Target, a cupin type-2 domain-containing protein from Bacillota: MIIVNADLVQSDNRPAVLLKTLFSEKDLDGGRAKFGVITIPPKTRVPLHGMGSHEEDEYSIVIKGSIIAGSNHQEYRMNVGDASLIPAGEEHWAYNDGDEECQIVWVLVKR

Starting binder, a nanobody (VHH), numbered sequentially along its chain: EVQLVESGGGLVQPGGSLRLSCAASGRSISDFDMGWFRQAPGQEREFVALIKSSDGSTDYSDSAKGRFTISRDNAKNTVYLQMNSLKPEDTGVYFCAAELPRGLYEQYWGQGTQVTVSS

The site combines strands and loops of the target. One stretch, from Lys43 to His49, meets the binder's framework and its CDR2 and CDR3 loops, with target Leu48 surrounded by binder Phe37, Ala97, Glu99, Gln107 and Trp109. CDR3 also reaches target Val17 and a hydrophobic patch formed by target Leu19, Trp106 and Leu108. All structures and binding outcomes described here come from computational prediction, not from measurement. Each step makes a substitution in the template, the best design up to that point, and is judged against it.

The first step, Y105R in CDR3, is predicted to improve binding. Tyr105 packs against target Val46, Pro47 and Gly52 and hydrogen bonds to the backbone of Ser53. Arginine keeps only the packing on Pro47 and Gly52, while neighboring binder Leu104 gains contact with target Ile38. The long, flexible side chain may let the loop settle more comfortably, though the contacts alone do not establish why. This variant becomes the template.

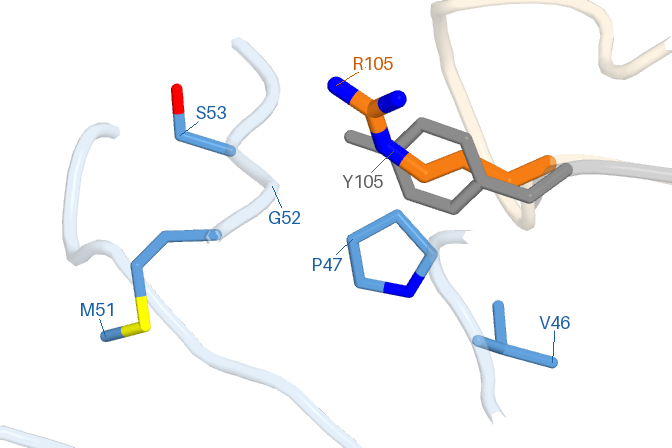
Y105R beside target Val46, Pro47, Gly52 and Ser53, with the old side chain in gray, the new one in orange and target residues in blue. Throughout, dashed lines are the polar contacts of just the one model drawn; the discussion ignores those that don't recur across predictions.

E99F, also in CDR3, is predicted to be strongly deleterious. Glu99 lies against target Pro47 and Leu48 and hydrogen bonds to the Leu48 backbone. With phenylalanine, the model finds no reliable binding arrangement. An aromatic ring cannot accept the backbone hydrogen bond as a carboxylate does, and its bulk may be hard to accommodate. Glu99 stays.

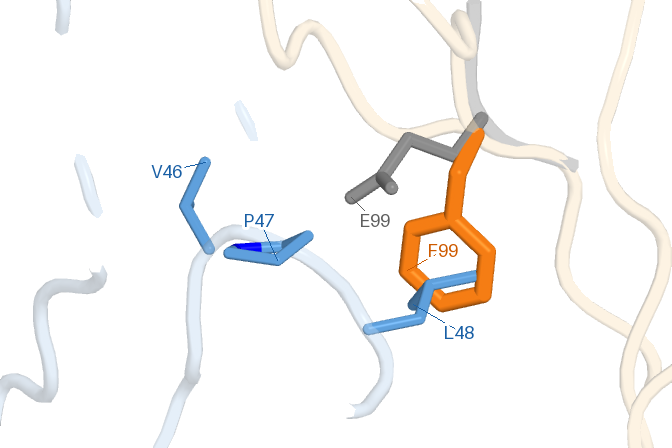
E99F overlaid on the template's pose, near target Val46, Pro47 and Leu48.

With R105K, predicted affinity falls. Lysine preserves the positive charge but trades the contact with target Gly52 for one with Val46, while still touching Pro47. Binder Leu104 loses target Ile38. Charge alone therefore seems insufficient, and arginine's reach or its flat guanidinium group may matter. The template keeps Arg105.

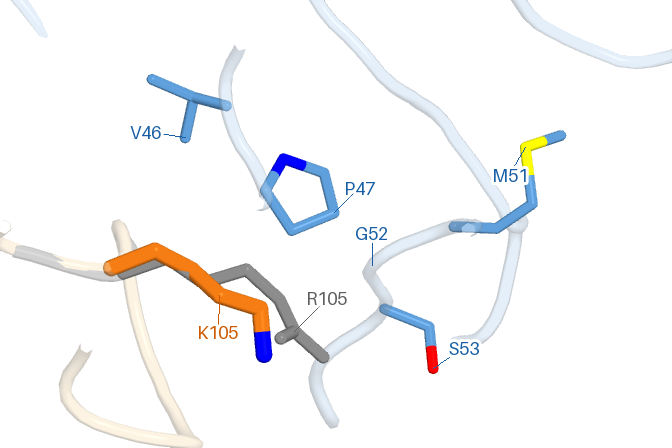
R105K with target Val46, Pro47 and Gly52.

L50K, in CDR2, is predicted to impair binding severely. Leu50 only grazes target Leu48 and His49, yet the lysine variant cannot be placed on the target with confidence. A charge may be costly at the rim of the nonpolar cluster around Leu48, or leucine may support the binder's own structure. The substitution is discarded.

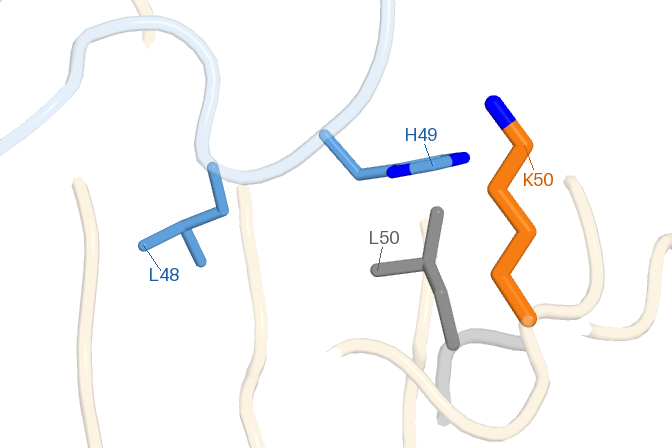
L50K near target Leu48 and His49.

The R105Q variant is predicted to bind more weakly. Glutamine packs on target Val46 in place of Pro47 and Gly52, and binder Leu104 again loses target Ile38. As with lysine, a shorter polar side chain seems unable to reproduce the fit of arginine, which remains in the template.

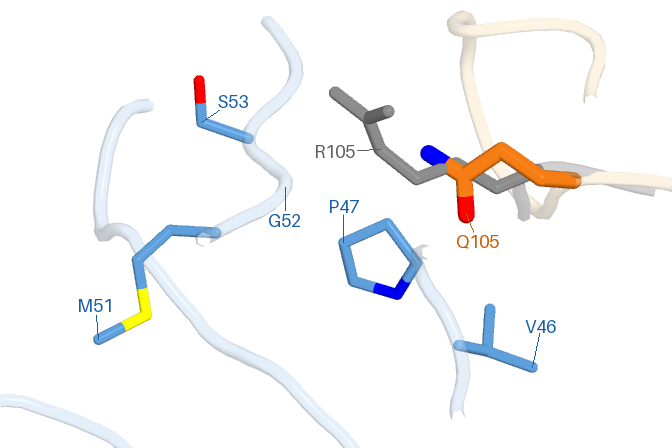
R105Q with target Val46, Pro47 and Gly52.

G103S, in CDR3, is predicted to be beneficial. Gly103 has only marginal contact with target His54 and Leu108. Serine packs against His54 and hydrogen bonds to target Glu56, a natural pairing of a small hydroxyl donor with a carboxylate. This apparently outweighs the loss of the hydrogen bond from binder Arg45 to target Thr44 and of the contact between binder Leu104 and target Ile38. Ser103 joins Arg105 in the template.

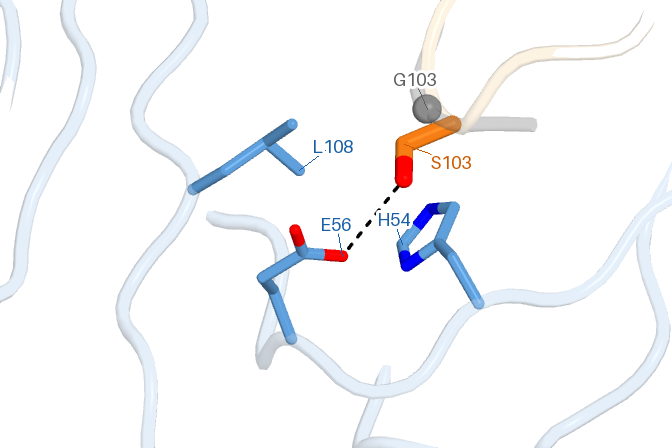
G103S with target His54, Glu56 and Leu108.

The next step, L104W in CDR3, is predicted to be highly damaging. Leu104 sits on the hydrophobic patch of target Leu19, Trp106 and Leu108. Tryptophan makes no persistent contact with the target, and binder Ser103 loses its hydrogen bond to target Glu56. The indole is probably too large for the space that leucine fills, so the adjoining loop is disturbed as well. Leu104 is retained.

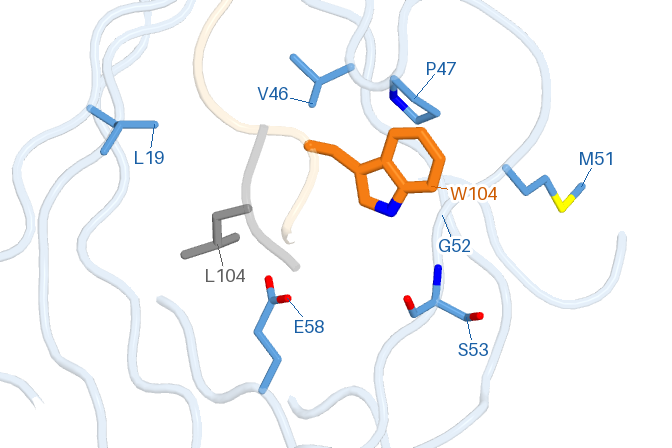
L104W with target Leu19, Val46, Pro47 and Glu58.

With E99V, predicted affinity falls sharply. Glutamate's packing on target Pro47 and Leu48 and its bond to the Leu48 backbone give way to a complex with no dependable pose. Valine is small where phenylalanine is large, but neither has a side chain that can hydrogen bond, which points to the missing polar group as a shared cause. The template is unchanged.

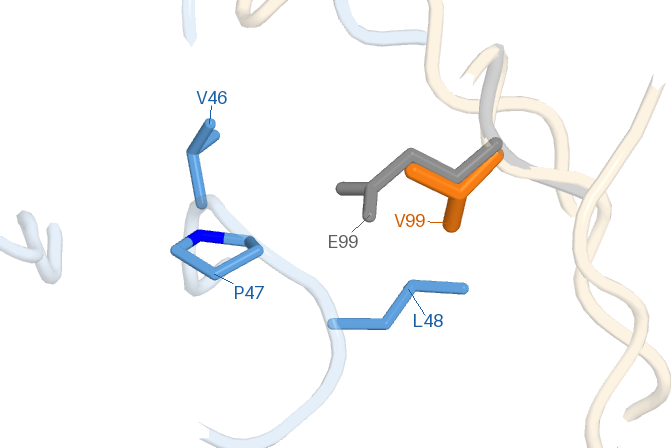
E99V overlaid on the template's pose, near target Val46, Pro47 and Leu48.

E106A, in CDR3, is predicted to impair binding. Binder Glu106 packs on target Leu19, whereas alanine merely brushes target Val17. The methylene groups of a charged side chain can supply nonpolar contact, and their removal probably explains the result. A salt bridge from binder Glu44 to target Lys43, present in the starting design, reappears but does not compensate. Glu106 is kept.

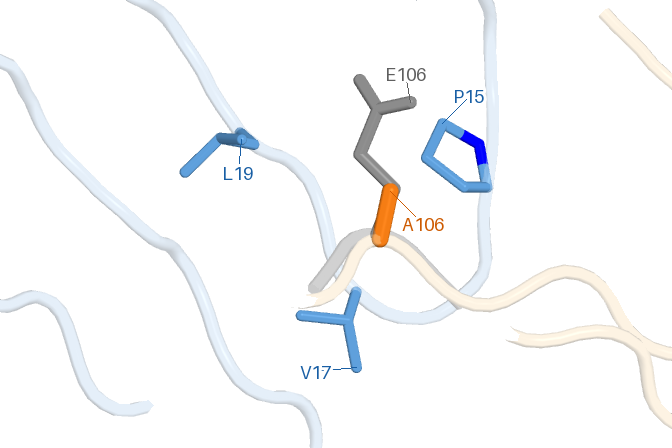
E106A with target Pro15, Val17 and Leu19.

S103D is predicted to be deleterious. Aspartate forms a salt bridge with target Lys34 and packs on target His54 and Leu108, but it puts a negative charge beside Glu56, serine's hydrogen-bond partner. Binder Leu104 also loses target Trp106 and Leu108, and binder Arg105 loses target Pro47. Repulsion and a displaced loop appear to cost more than the salt bridge returns, and Ser103 stays.

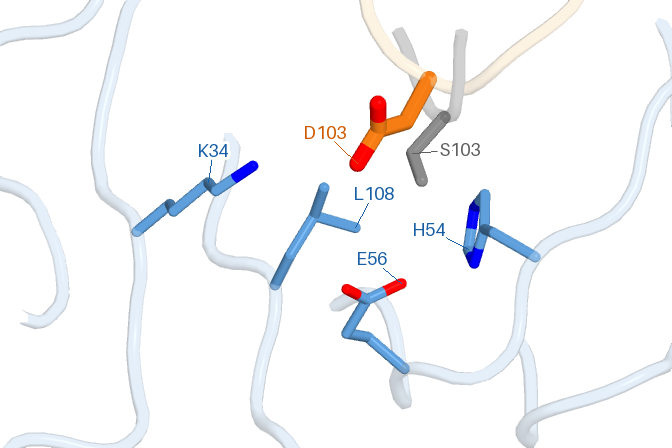
S103D with target Lys34, His54, Glu56 and Leu108.

The L104E variant is predicted to bind far more weakly. Glutamate leaves leucine's hydrophobic patch and finds no stable partner on the target, as expected of a carboxylate that is costly to strip of water. The disruption spreads along CDR3: Ser103 loses its bond to target Glu56, Arg105 its packing on target Pro47, and Glu106 its packing on target Leu19. The substitution is not adopted.

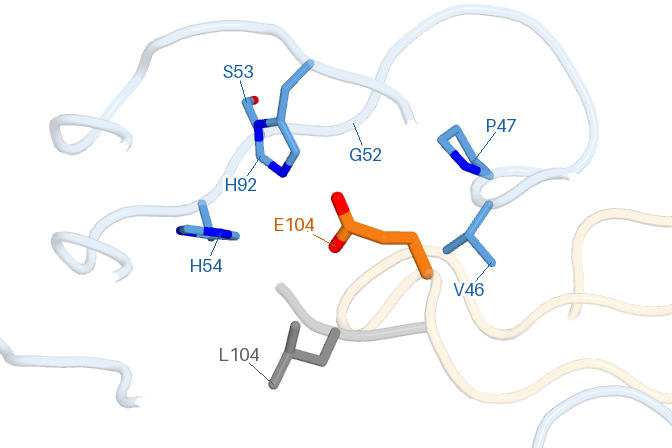
L104E, with the template overlaid on the variant's pose, near target Val46, Pro47, Ser53 and His54.

A97L, at the base of CDR3, is predicted to be severely damaging. Ala97 packs directly on target Leu48, and leucine in its place yields no credible pose. The methyl group probably leaves just enough room for Leu48 among the surrounding binder residues, so that a larger side chain crowds it out. Ala97 remains.

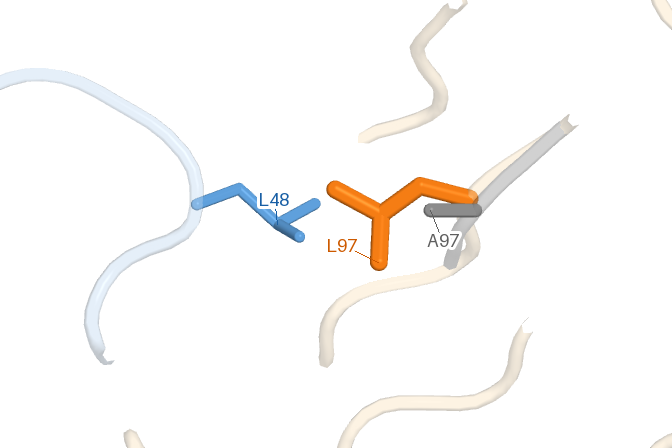
A97L overlaid on the template's pose, beside target Leu48.

L104V is predicted to impair binding greatly. Like leucine, valine touches target Leu19, Trp106 and Leu108, and the salt bridge from binder Glu44 to target Lys43 returns, so the contacts do not explain the drop. A shorter, β-branched side chain may fill the patch less snugly. Taken with tryptophan and glutamate, this suggests that the position selects for shape as well as hydrophobicity, and leucine is kept.

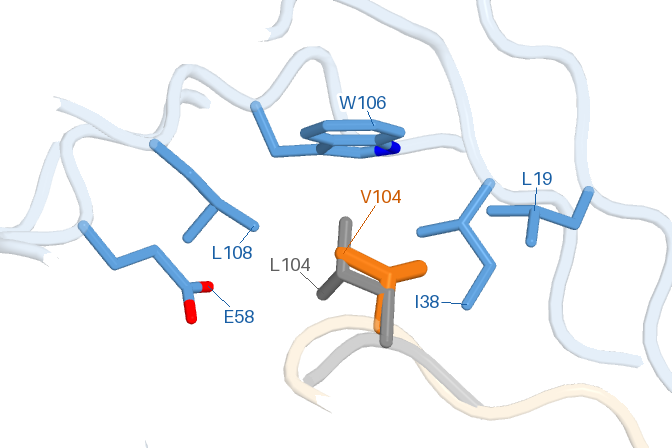
L104V with target Leu19, Ile38, Trp106 and Leu108.

With Y108R, in CDR3, predicted affinity rises. Binder Tyr108 lightly touches target Pro15 and Ala16, and arginine is equally peripheral, skimming Ala16, Val17 and Leu18. Elsewhere, the hydrogen bond from binder Arg45 to target Thr44 is restored. The benefit may be indirect, since the new side chain makes no firm contact that would account for it. Arg108 is carried forward with Ser103 and Arg105.

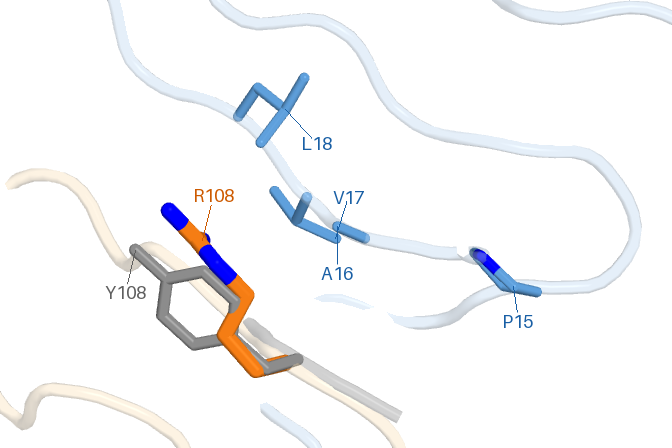
Y108R with target Pro15, Ala16, Val17 and Leu18.

E99D is predicted to be strongly deleterious. Aspartate still packs on target Leu48 and bonds to its backbone, but it loses Pro47, and the binder shifts on the target. Framework hydrogen bonds break, from binder Glu44 to target Tyr95 and from binder Arg45 to target Thr44 and the Lys43 backbone. With one methylene fewer, the side chain seemingly keeps its bond only by pulling the binder out of register. Position 99 thus appears to need both the polar group and the length of glutamate, which stays.

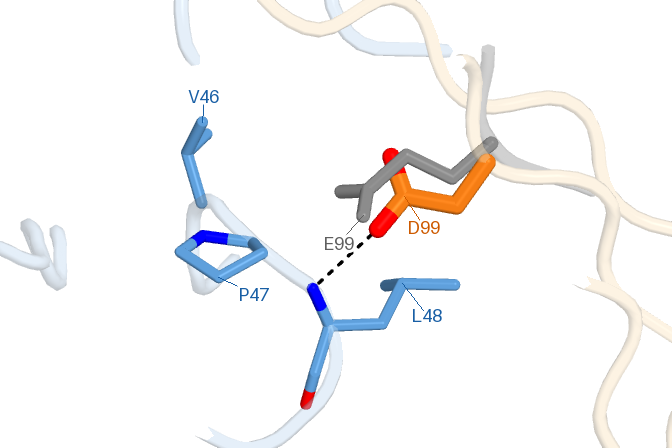
E99D with target Val46, Pro47 and Leu48.

The Q107S variant, altered in CDR3, is predicted to bind much more weakly. Serine preserves the main-chain hydrogen bond to target Val17 and the packing on Val17 and Leu48. It loses glutamine's hydrogen bond to the backbone of target Arg45, however, and binder Ala97 loses contact with target Leu48. The longer amide side chain probably fastens this part of CDR3 to the target, and Gln107 is retained.

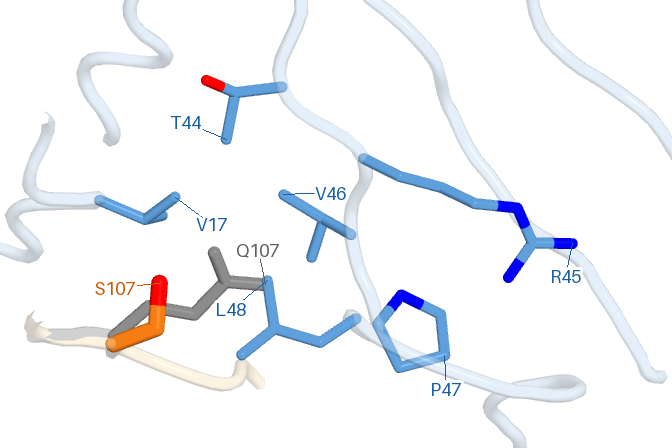
Q107S with target Val17, Arg45 and Leu48.

The best design overall is G103S/Y105R/Y108R. It is predicted to bind much more tightly than the starting nanobody, and its interface is modelled with confidence.

Final sequence: EVQLVESGGGLVQPGGSLRLSCAASGRSISDFDMGWFRQAPGQEREFVALIKSSDGSTDYSDSAKGRFTISRDNAKNTVYLQMNSLKPEDTGVYFCAAELPRSLREQRWGQGTQVTVSS

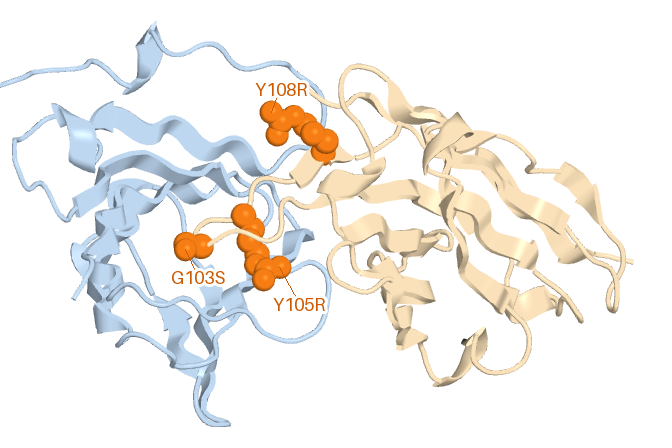
The whole final complex, with the target in pale blue, the binder in pale orange and the side chains changed by G103S/Y105R/Y108R as orange spheres.

The predictions favor a binder that encloses target Leu48 and covers the patch of target Leu19, Trp106 and Leu108. Around Leu48, they call for a small alanine at binder position 97, an uncharged leucine at 50, and the full reach of Glu99 and Gln107 for hydrogen bonds to the target backbone. Binder Phe37 and Trp109 complete this enclosure, while Phe47 and Asp59 meet target His49 and binder Glu44 and Arg45 add hydrogen bonds, although none of these is tested by substitution. On the hydrophobic patch, the preference is for leucine at binder position 104, flanked by a small hydroxyl donor at 103 for target Glu56 and a side chain at 106 long enough to reach target Leu19. Arginine is favored at binder positions 105 and 108, for less certain reasons.

The same predictions argue against added bulk at binder positions 97 and 104, shortened side chains at 99, 104, 106 and 107, and nonpolar replacements for Glu99. They also disfavor charge at the nonpolar positions 50 and 104 and an acidic group facing target Glu56, even when it gains a salt bridge.